# Mutational analysis of a minibinder against SecB

The target is the preprotein translocase subunit SecB from Bacillota, with the sequence MKEAKVTIGATNIKTFKYENSFAAKQGDPLKMAVKTQMAVRLNPEAPTTAMVLVKFETSDEEKKIMAMELETVTPVSVSTFVDNLDDVIKKKYFPQIMMAVNEKIRIASTVVGLNIQTPPVTFMYTEDAE

The starting design is a 69-residue minibinder: NNDDDHILVQLESVEESDDDYIIYRFRFPGGSAIIRLNKDDGIIEQDLTIKNPNDFYLFLLFFDYLKLQ

A model of the two together, with the target as the first chain:
Amino acid sequence: MKEAKVTIGATNIKTFKYENSFAAKQGDPLKMAVKTQMAVRLNPEAPTTAMVLVKFETSDEEKKIMAMELETVTPVSVSTFVDNLDDVIKKKYFPQIMMAVNEKIRIASTVVGLNIQTPPVTFMYTEDAE
Amino acid sequence: NNDDDHILVQLESVEESDDDYIIYRFRFPGGSAIIRLNKDDGIIEQDLTIKNPNDFYLFLLFFDYLKLQ
Repeated sequence: MKEAKVTIGATNIKTFKYENSFAAKQGDPLKMAVKTQMAVRLNPEAPTTAMVLVKFETSDEEKKIMAMELETVTPVSVSTFVDNLDDVIKKKYFPQIMMAVNEKIRIASTVVGLNIQTPPVTFMYTEDAE
Repeated sequence: NNDDDHILVQLESVEESDDDYIIYRFRFPGGSAIIRLNKDDGIIEQDLTIKNPNDFYLFLLFFDYLKLQ
């Protein structure tokens, strides 16, 4: 019986980089490429621990309006040894870690003067299935 | 009216592309977002199209969706 308990620690910002040209144009569609990567670093001296790094970056190189880069670290521990702990973290705990990263992105955006209005979002699902 | 405070986001599809990717397609009045999640390495790539640059915060909508899971 596997009884491993996973503890997700606090997420902290490791790096933050931001550039804004303030050249946004009304009415023109803005295409942004957003990339988020998660990497898990195992600790050979403490194999029941890991460090999760998430790198978030945006670009709008064509229009050069805004670019943001943020990297976070999140410590993770398990109560007992787990084979392929990096895969377990990536596949089972990805949403929880990304929620914490999202909060840091929102805070960092506000700090740099972006007036982020976050109106309520309602999700709707397409019912048409074959 | 009061409904102007809500953004209605339609999840148009969730598709598994090959064995490695999940593709989410969202549409909303001011644009669209395509999210590709790589199941093996956790990389998320988004193509966000918005008509109003002030709506760029909608790159976060996928994570708002995940909160509902």

The site has two exposed strand edges. The binder's first strand pairs with target residues Pro120 to Thr126, and its fourth strand with target residues Leu30 to Thr36. The binder's helix lies against a largely hydrophobic surface that includes the target's Met32, Phe56, Ile105 and Phe123, along with its polar Asn102.

Every structure and outcome described here is computed rather than measured. Each round mutates the baseline, the best design up to that point. Residues belong to the binder unless assigned to the target.

## Round 1: L11T and T49Q

Leu11, in the first strand, forms backbone hydrogen bonds with target Met124 and Thr126 and rests on target Tyr125. Thr49, in the fourth, only grazes target Pro29 to Lys31. Computed binding is essentially unchanged, and the baseline stands. Thr11 keeps the leucine's contacts and adds a hydrogen bond to the target's Met124 backbone, while Gln49 stays peripheral. Strand pairing may matter more here than the side chain.

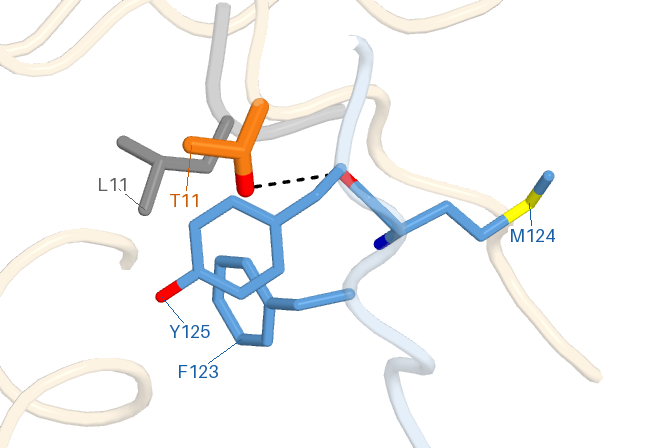
L11T beside target Phe123, Met124 and Tyr125, with the old side chain gray, the new one orange and target residues blue. Dashes in these pictures mark polar contacts in a single prediction; the description keeps to bonds found in a majority of the models.

## Round 2: T49V and Y65F

Both mutations remove a hydroxyl, from the peripheral Thr49 and from helix residue Tyr65, which lies on target Phe123. Predicted stability holds level, so neither is kept. Val49 remains marginal and Phe65 makes the same aromatic contact, suggesting that the ring suffices.

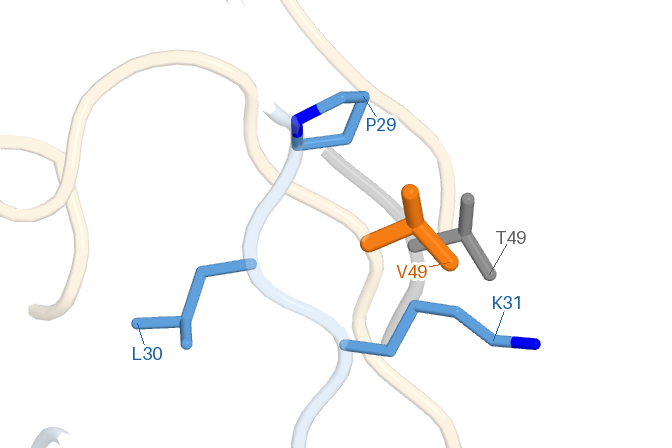
T49V with target Pro29, Leu30 and Lys31.

## Round 3: E12Y and G42L

Glu12, in the first strand, brushes target Thr126, and Gly42, in the fourth, brushes target Thr36. Computed binding goes up sharply, and this variant becomes the baseline. Leu42 hydrogen-bonds through its backbone to target Met38 and packs against target Met38, Lys90 and Phe94, whereas Tyr12 makes only glancing contact. Longer strand pairing and newly covered hydrophobic surface are the likely causes, although the mutations are not tested apart.

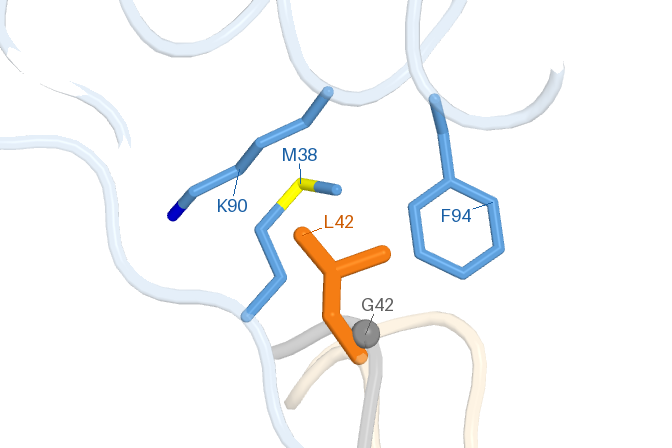
G42L with target Met38, Lys90 and Phe94.

## Round 4: L61Y and F63Q

In the helix, Leu61 touches target Val121, and Phe63 lies against target Met98 and Asn102. The pair is predicted to stabilize the complex and is carried forward. Tyr61 packs on target Val121 and Phe123 and hydrogen-bonds to target Thr118. Gln63 hydrogen-bonds to target Thr36 and Asn102, so its amide may suit these polar neighbors better than a phenyl ring does.

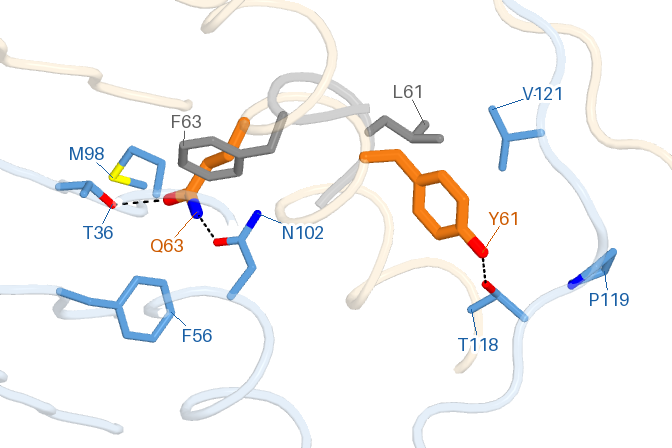
F63Q and L61Y among target Thr36, Phe56, Met98, Asn102, Thr118 and Val121.

## Round 5: Q10I, I43E and D64K

Gln10 hydrogen-bonds to target Thr126, Ile43 packs on target Lys35 and Gln37, and Asp64 hydrogen-bonds to target Asn102. With all three replaced, computed binding goes down steeply, and the variant is dropped. The pose shifts: Ile10 and Leu8 take the backbone partners formerly held by Val9 and Ile7, indicating a slip in strand register. Lys64 loses the hydrogen bond. A salt bridge from Glu43 to target Lys35 apparently cannot compensate.

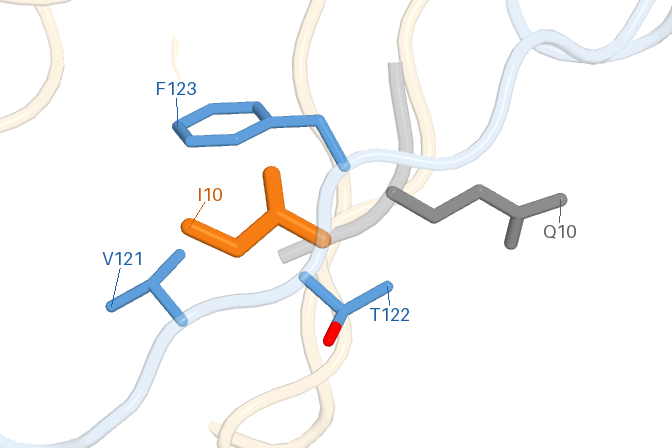
Q10I with target Val121, Thr122 and Phe123, the old binder superposed on the variant.

## Round 6: F26E and Y61Q

Phe26, in the second strand, and Tyr61 both pack on target Phe123, and Tyr61 also contacts target Thr118 and Val121. These mutations are predicted to destabilize the complex severely and are discarded. No reliable pose emerges. Replacing rings with polar side chains plausibly dismantles the hydrophobic cluster around target Phe123.

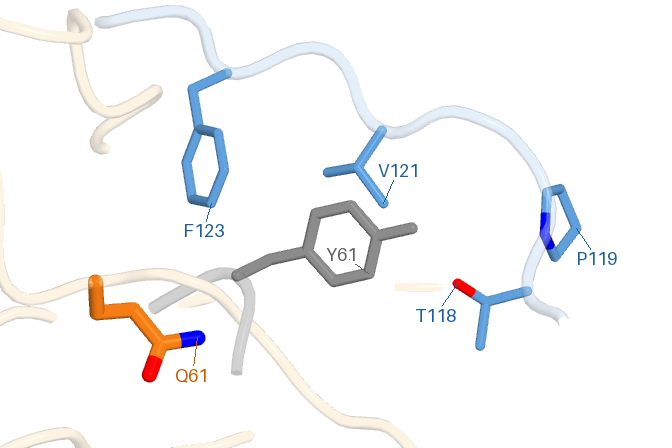
Y61Q superposed beside target Thr118, Pro119, Val121 and Phe123.

## Round 7: I50F, K51R and D64E

Ile50 pairs with and packs on target Leu30, loop residue Lys51 has no lasting target contact, and Asp64 hydrogen-bonds to target Asn102. Computed binding goes up, and all three mutations enter the baseline. Phe50 reaches beyond target Leu30 to target Met32 and Ile65, while Arg51 hydrogen-bonds to the target's Gly27 backbone and rests on its Pro29. Glu64 merely packs on target Asn102. The gain probably reflects a better anchored end of the fourth strand.

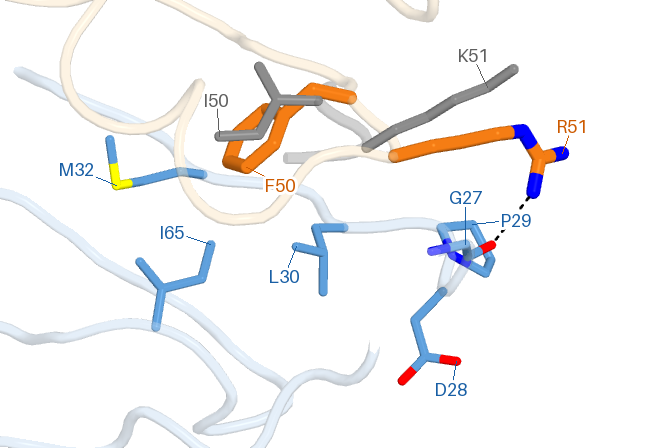
I50F and K51R with target Gly27 to Leu30, Met32 and Ile65.

## Round 8: Q46I, Y57F and Q63L

Gln46 pairs with target Val34, Tyr57 packs on target Ile116, Thr118 and Pro119, and Gln63 hydrogen-bonds to target Thr36 and Asn102. The more hydrophobic combination is predicted to destabilize the complex, so the baseline stays. Ile46 keeps its contacts, but Phe57 loses target Pro119 and Leu63 cannot form the amide's hydrogen bonds. Leaving those polar target groups unpartnered may explain part of the loss.

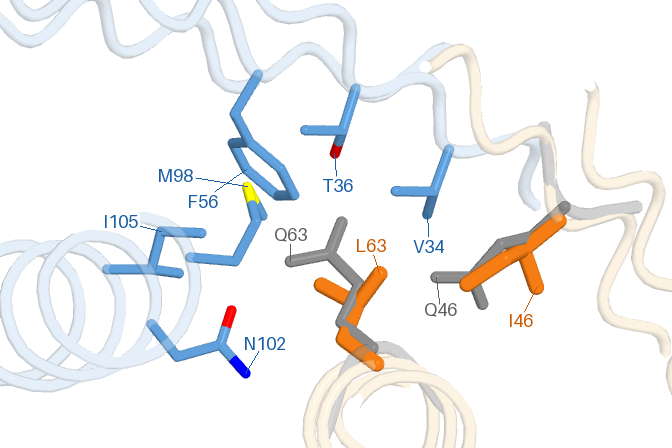
Q63L and Q46I among target Val34, Thr36, Phe56, Met98, Asn102 and Ile105.

## Round 9: T49V and P53L

Thr49 skims target Leu30 and Lys31, while Pro53, early in the helix, packs on target Ala24 and Leu30. Computed binding goes down, and neither change is retained. Leu53 makes only loose contacts, and the binder's Phe56 loses target Phe22, Ile65 and Leu114. Since T49V was tolerated in round 2, the proline is the likelier cause, perhaps because it helps seat the helix.

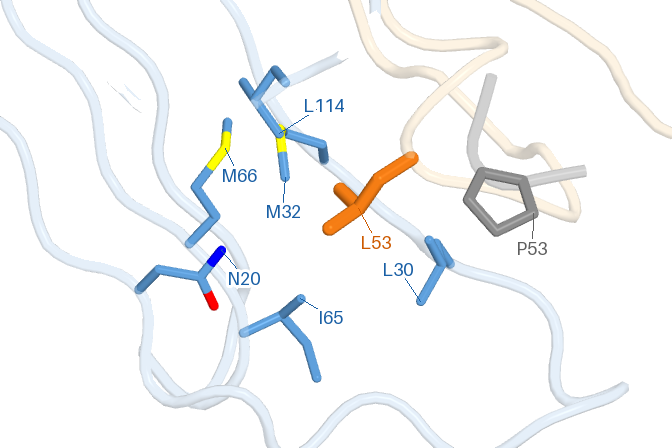
P53L with target Asn20, Leu30, Met32, Ile65, Met66 and Leu114, the old binder superposed on the variant.

## Round 10: R51K and F56K

Arg51 holds the target's Gly27 backbone. The binder's Phe56 sits in a pocket of target Phe22, Met32, Ile65, Met66, Leu114 and Ile116. Predicted stability falls drastically, and the variant, which has no dependable pose, is set aside. Earlier baselines carried Lys51, so placing a charge in the hydrophobic pocket is the more probable cause.

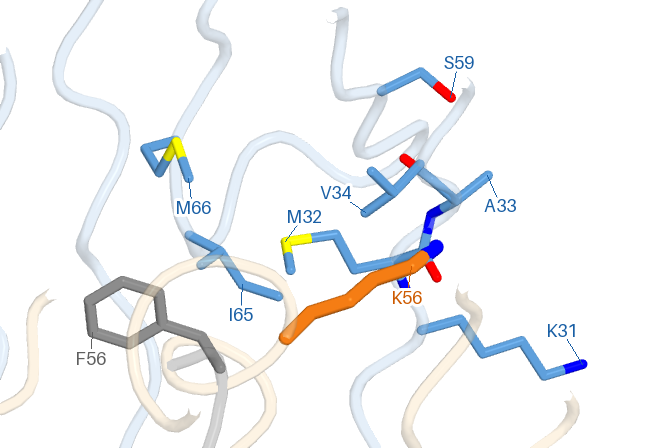
F56K superposed beside target Lys31 to Val34, Ser59, Ile65 and Met66.

## Round 11: I7L and F62M

Ile7 pairs with target Pro120 and Thr122 and packs on target Pro119, while helix residue Phe62 touches target Phe123. The mutations are predicted to destabilize the complex and are not adopted. Leu7 keeps the pairing but loses target Pro119, and Met62 still reaches target Phe123. Isoleucine's branching may suit this strand better, though losing the ring at 62 could also contribute.

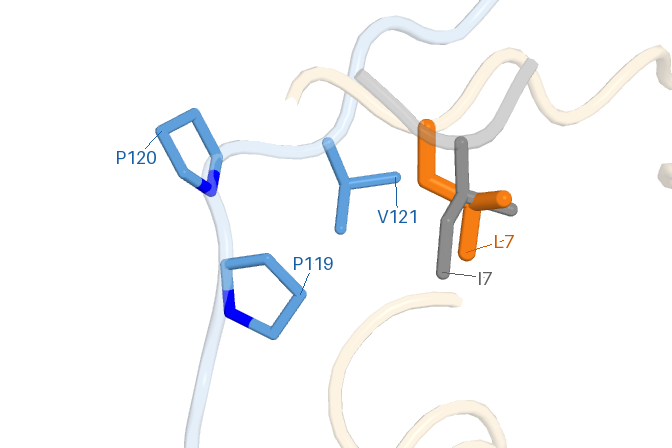
I7L with target Pro119, Pro120 and Val121.

## Round 12: L60M and K67V

In the helix, Leu60 contacts target Asn102, Ile105 and Arg106, and Lys67 contacts target Met99. Computed binding hardly moves, leaving the baseline in place. Met60 trades target Arg106 for Ile116, and Val67 moves onto target Pro95 and Met98. One set of nonpolar contacts seems to substitute for another.

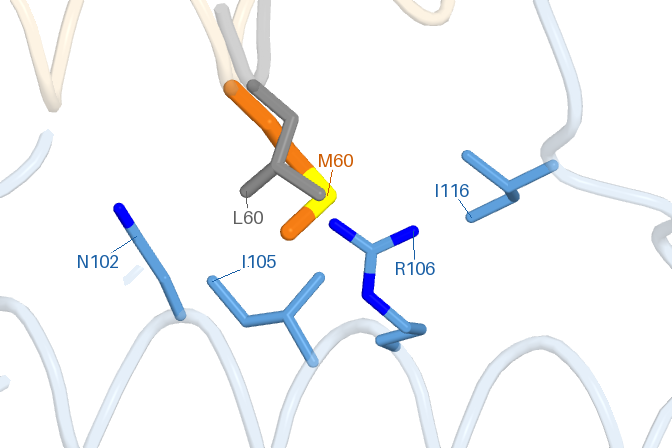
L60M with target Asn102, Ile105, Arg106 and Ile116.

## Round 13: L42G, F50I and Y61F

Leu42 covers target Met38, Lys90 and Phe94; Phe50 covers target Leu30, Met32 and Ile65; and Tyr61 touches target Thr118, Val121 and Phe123. A large destabilization is predicted, and the baseline is kept. Gly42 loses its pairing and packing, Ile50 retains only its backbone bond, and Phe61 no longer reaches target Thr118. Loosening both ends of the fourth strand probably contributes.

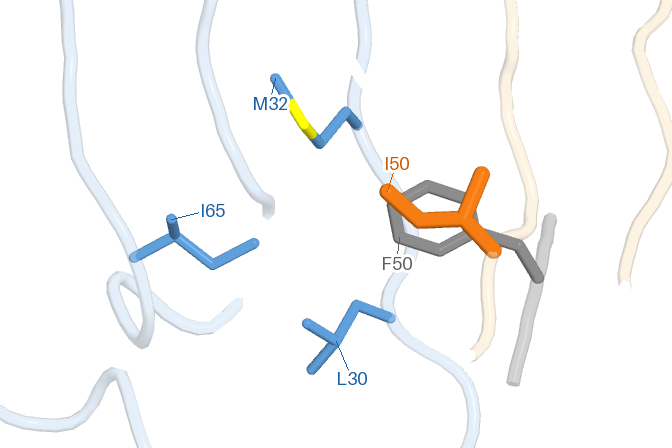
F50I with target Leu30, Met32 and Ile65.

## Round 14: L42G and F59L

Leu42 again becomes glycine, now alongside a change at helix residue Phe59, which packs on target Met32, Val34, Phe56 and Ile105. Computed binding goes down markedly, and the variant is abandoned. Gly42 leaves target Met38, and Leu59 loses target Met32 and Ile105. Both smaller residues appear to leave hydrophobic surface uncovered.

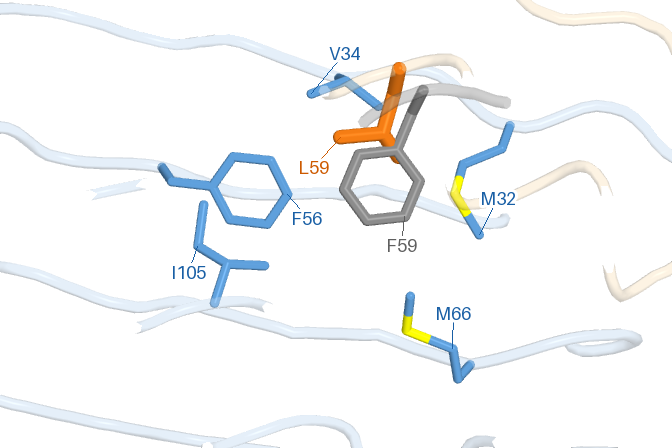
F59L with target Met32, Val34, Phe56, Met66 and Ile105.

## Round 15: E45L and L58H

Glu45, in the fourth strand, only skirts target Val34 and Lys35, and helix residue Leu58 just reaches target Val121. The pair is predicted to destabilize the complex greatly and is dropped. No trustworthy pose results, which such slight contacts do not explain. An effect on the binder's own fold is possible.

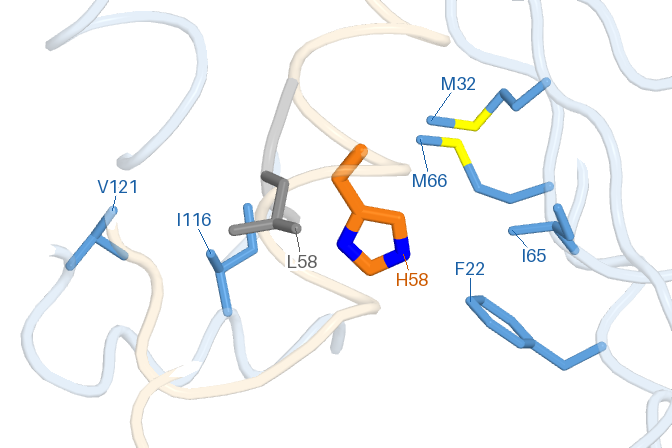
L58H superposed beside target Phe22, Met32, Ile65, Met66, Ile116 and Val121.

## Round 16: H6E, Q10E and T49V

Loop residue His6 packs on target Pro120 and hydrogen-bonds to target Thr122, Gln10 rests on target Thr126, and Thr49 is peripheral. Computed binding is about the same, and the baseline continues. Glu6 reproduces the histidine's contacts, Glu10 moves to target Met124, and Val49 adds little. These positions are presumably exposed enough to tolerate the changes.

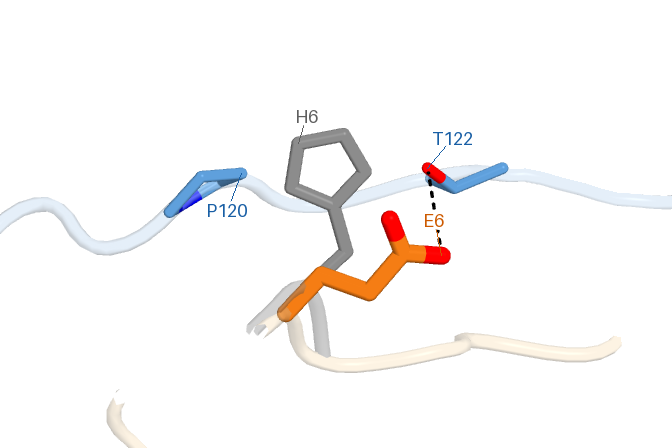
H6E with target Pro120 and Thr122.

## Round 17: Q46K and F50L

Gln46 pairs with and packs on target Val34, and Phe50 spans target Leu30, Met32 and Ile65. Computed binding goes down substantially, so neither mutation is kept. Lys46 preserves its contacts, but Leu50 retains only its backbone bond, and Arg51 loses a hydrogen bond to target Gly27. As in round 13, an aliphatic residue seems unable to replace the ring, although the added charge may also matter.

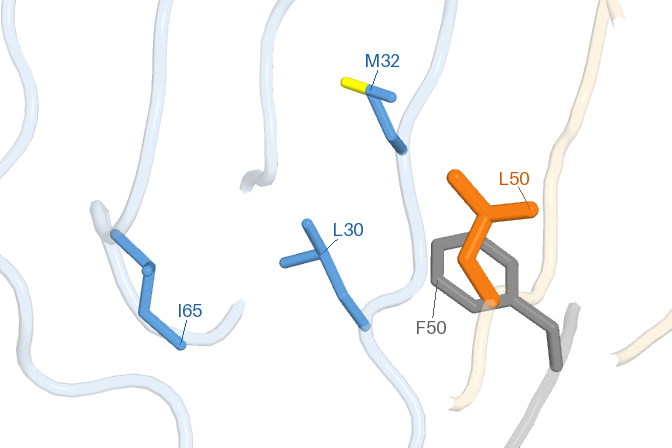
F50L with target Leu30, Met32 and Ile65.

## Round 18: L42G and Q46I

Leu42 packs on target Met38, Lys90 and Phe94, and Gln46 on target Val34. Their replacement is predicted to destabilize the complex, and the baseline remains. Both backbone pairings survive while the side-chain packing disappears, suggesting that pairing alone does not capture what these positions contribute.

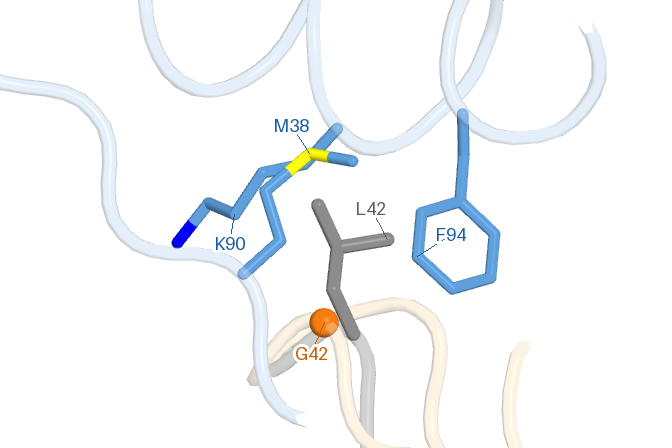
L42G with target Met38, Lys90 and Phe94.

## Round 19: H6D and Y65F

His6 contacts target Pro120 and Thr122, and Tyr65 lies on target Phe123. The predicted effect is negligible, and the baseline is unchanged. Asp6 keeps the hydrogen bond to target Thr122, and Phe65 keeps its ring contact. Several other residues lose target Phe123, perhaps offset by a salt bridge from Glu64 to target Arg106.

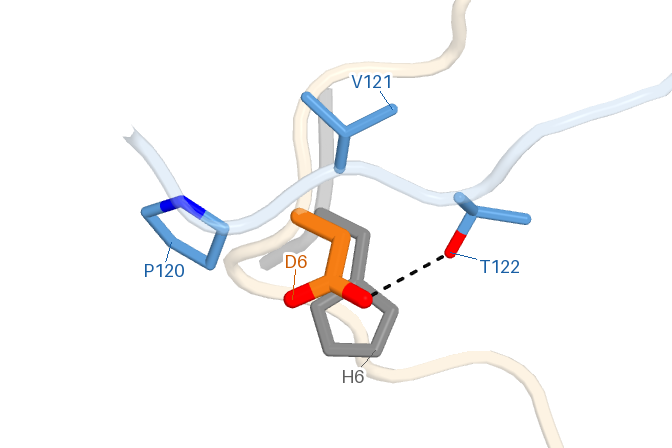
H6D with target Pro120, Val121 and Thr122.

## The resulting design

The best design is the round 7 variant: NNDDDHILVQLYSVEESDDDYIIYRFRFPGGSAIIRLNKDDLIIEQDLTFRNPNDFYLFLYFQEYLKLQ

It carries E12Y, G42L, I50F, K51R, L61Y, F63Q and D64E, has a confidently modelled interface, and is predicted to bind far better than the starting design.

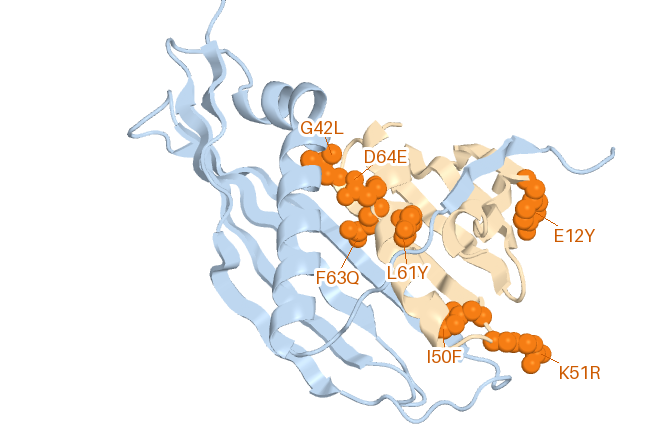
The final complex, with the target pale blue, the binder pale orange and side chains that differ from the start as orange spheres.

## What the target asks of a binder

The predictions favor pairing with both target strand edges, through binder residues 7 to 11 and 42 to 50. The fourth strand does best with hydrophobic anchors at each end: leucine at 42 against target Met38 and Phe94, and phenylalanine at 50 against target Leu30, Met32 and Ile65, with Arg51 holding the adjacent target loop.

In the helix, they favor Pro53, aromatic rings at 56 and 59 for the hydrophobic pocket, and glutamine at 63 for target Thr36 and Asn102. Phe26 and Tyr61 provide aromatic cover for target Phe123. Positions 6, 11, 49, 60, 65 and 67 tolerate the substitutions tried.

Because the mutations come in groups, individual assignments remain inferences. With that caveat, the predictions argue against charged or polar replacements for the rings at 26, 56 and 61, smaller residues at 42, 50 and 59, a nonpolar residue at 63, and changes that shift the first strand's register.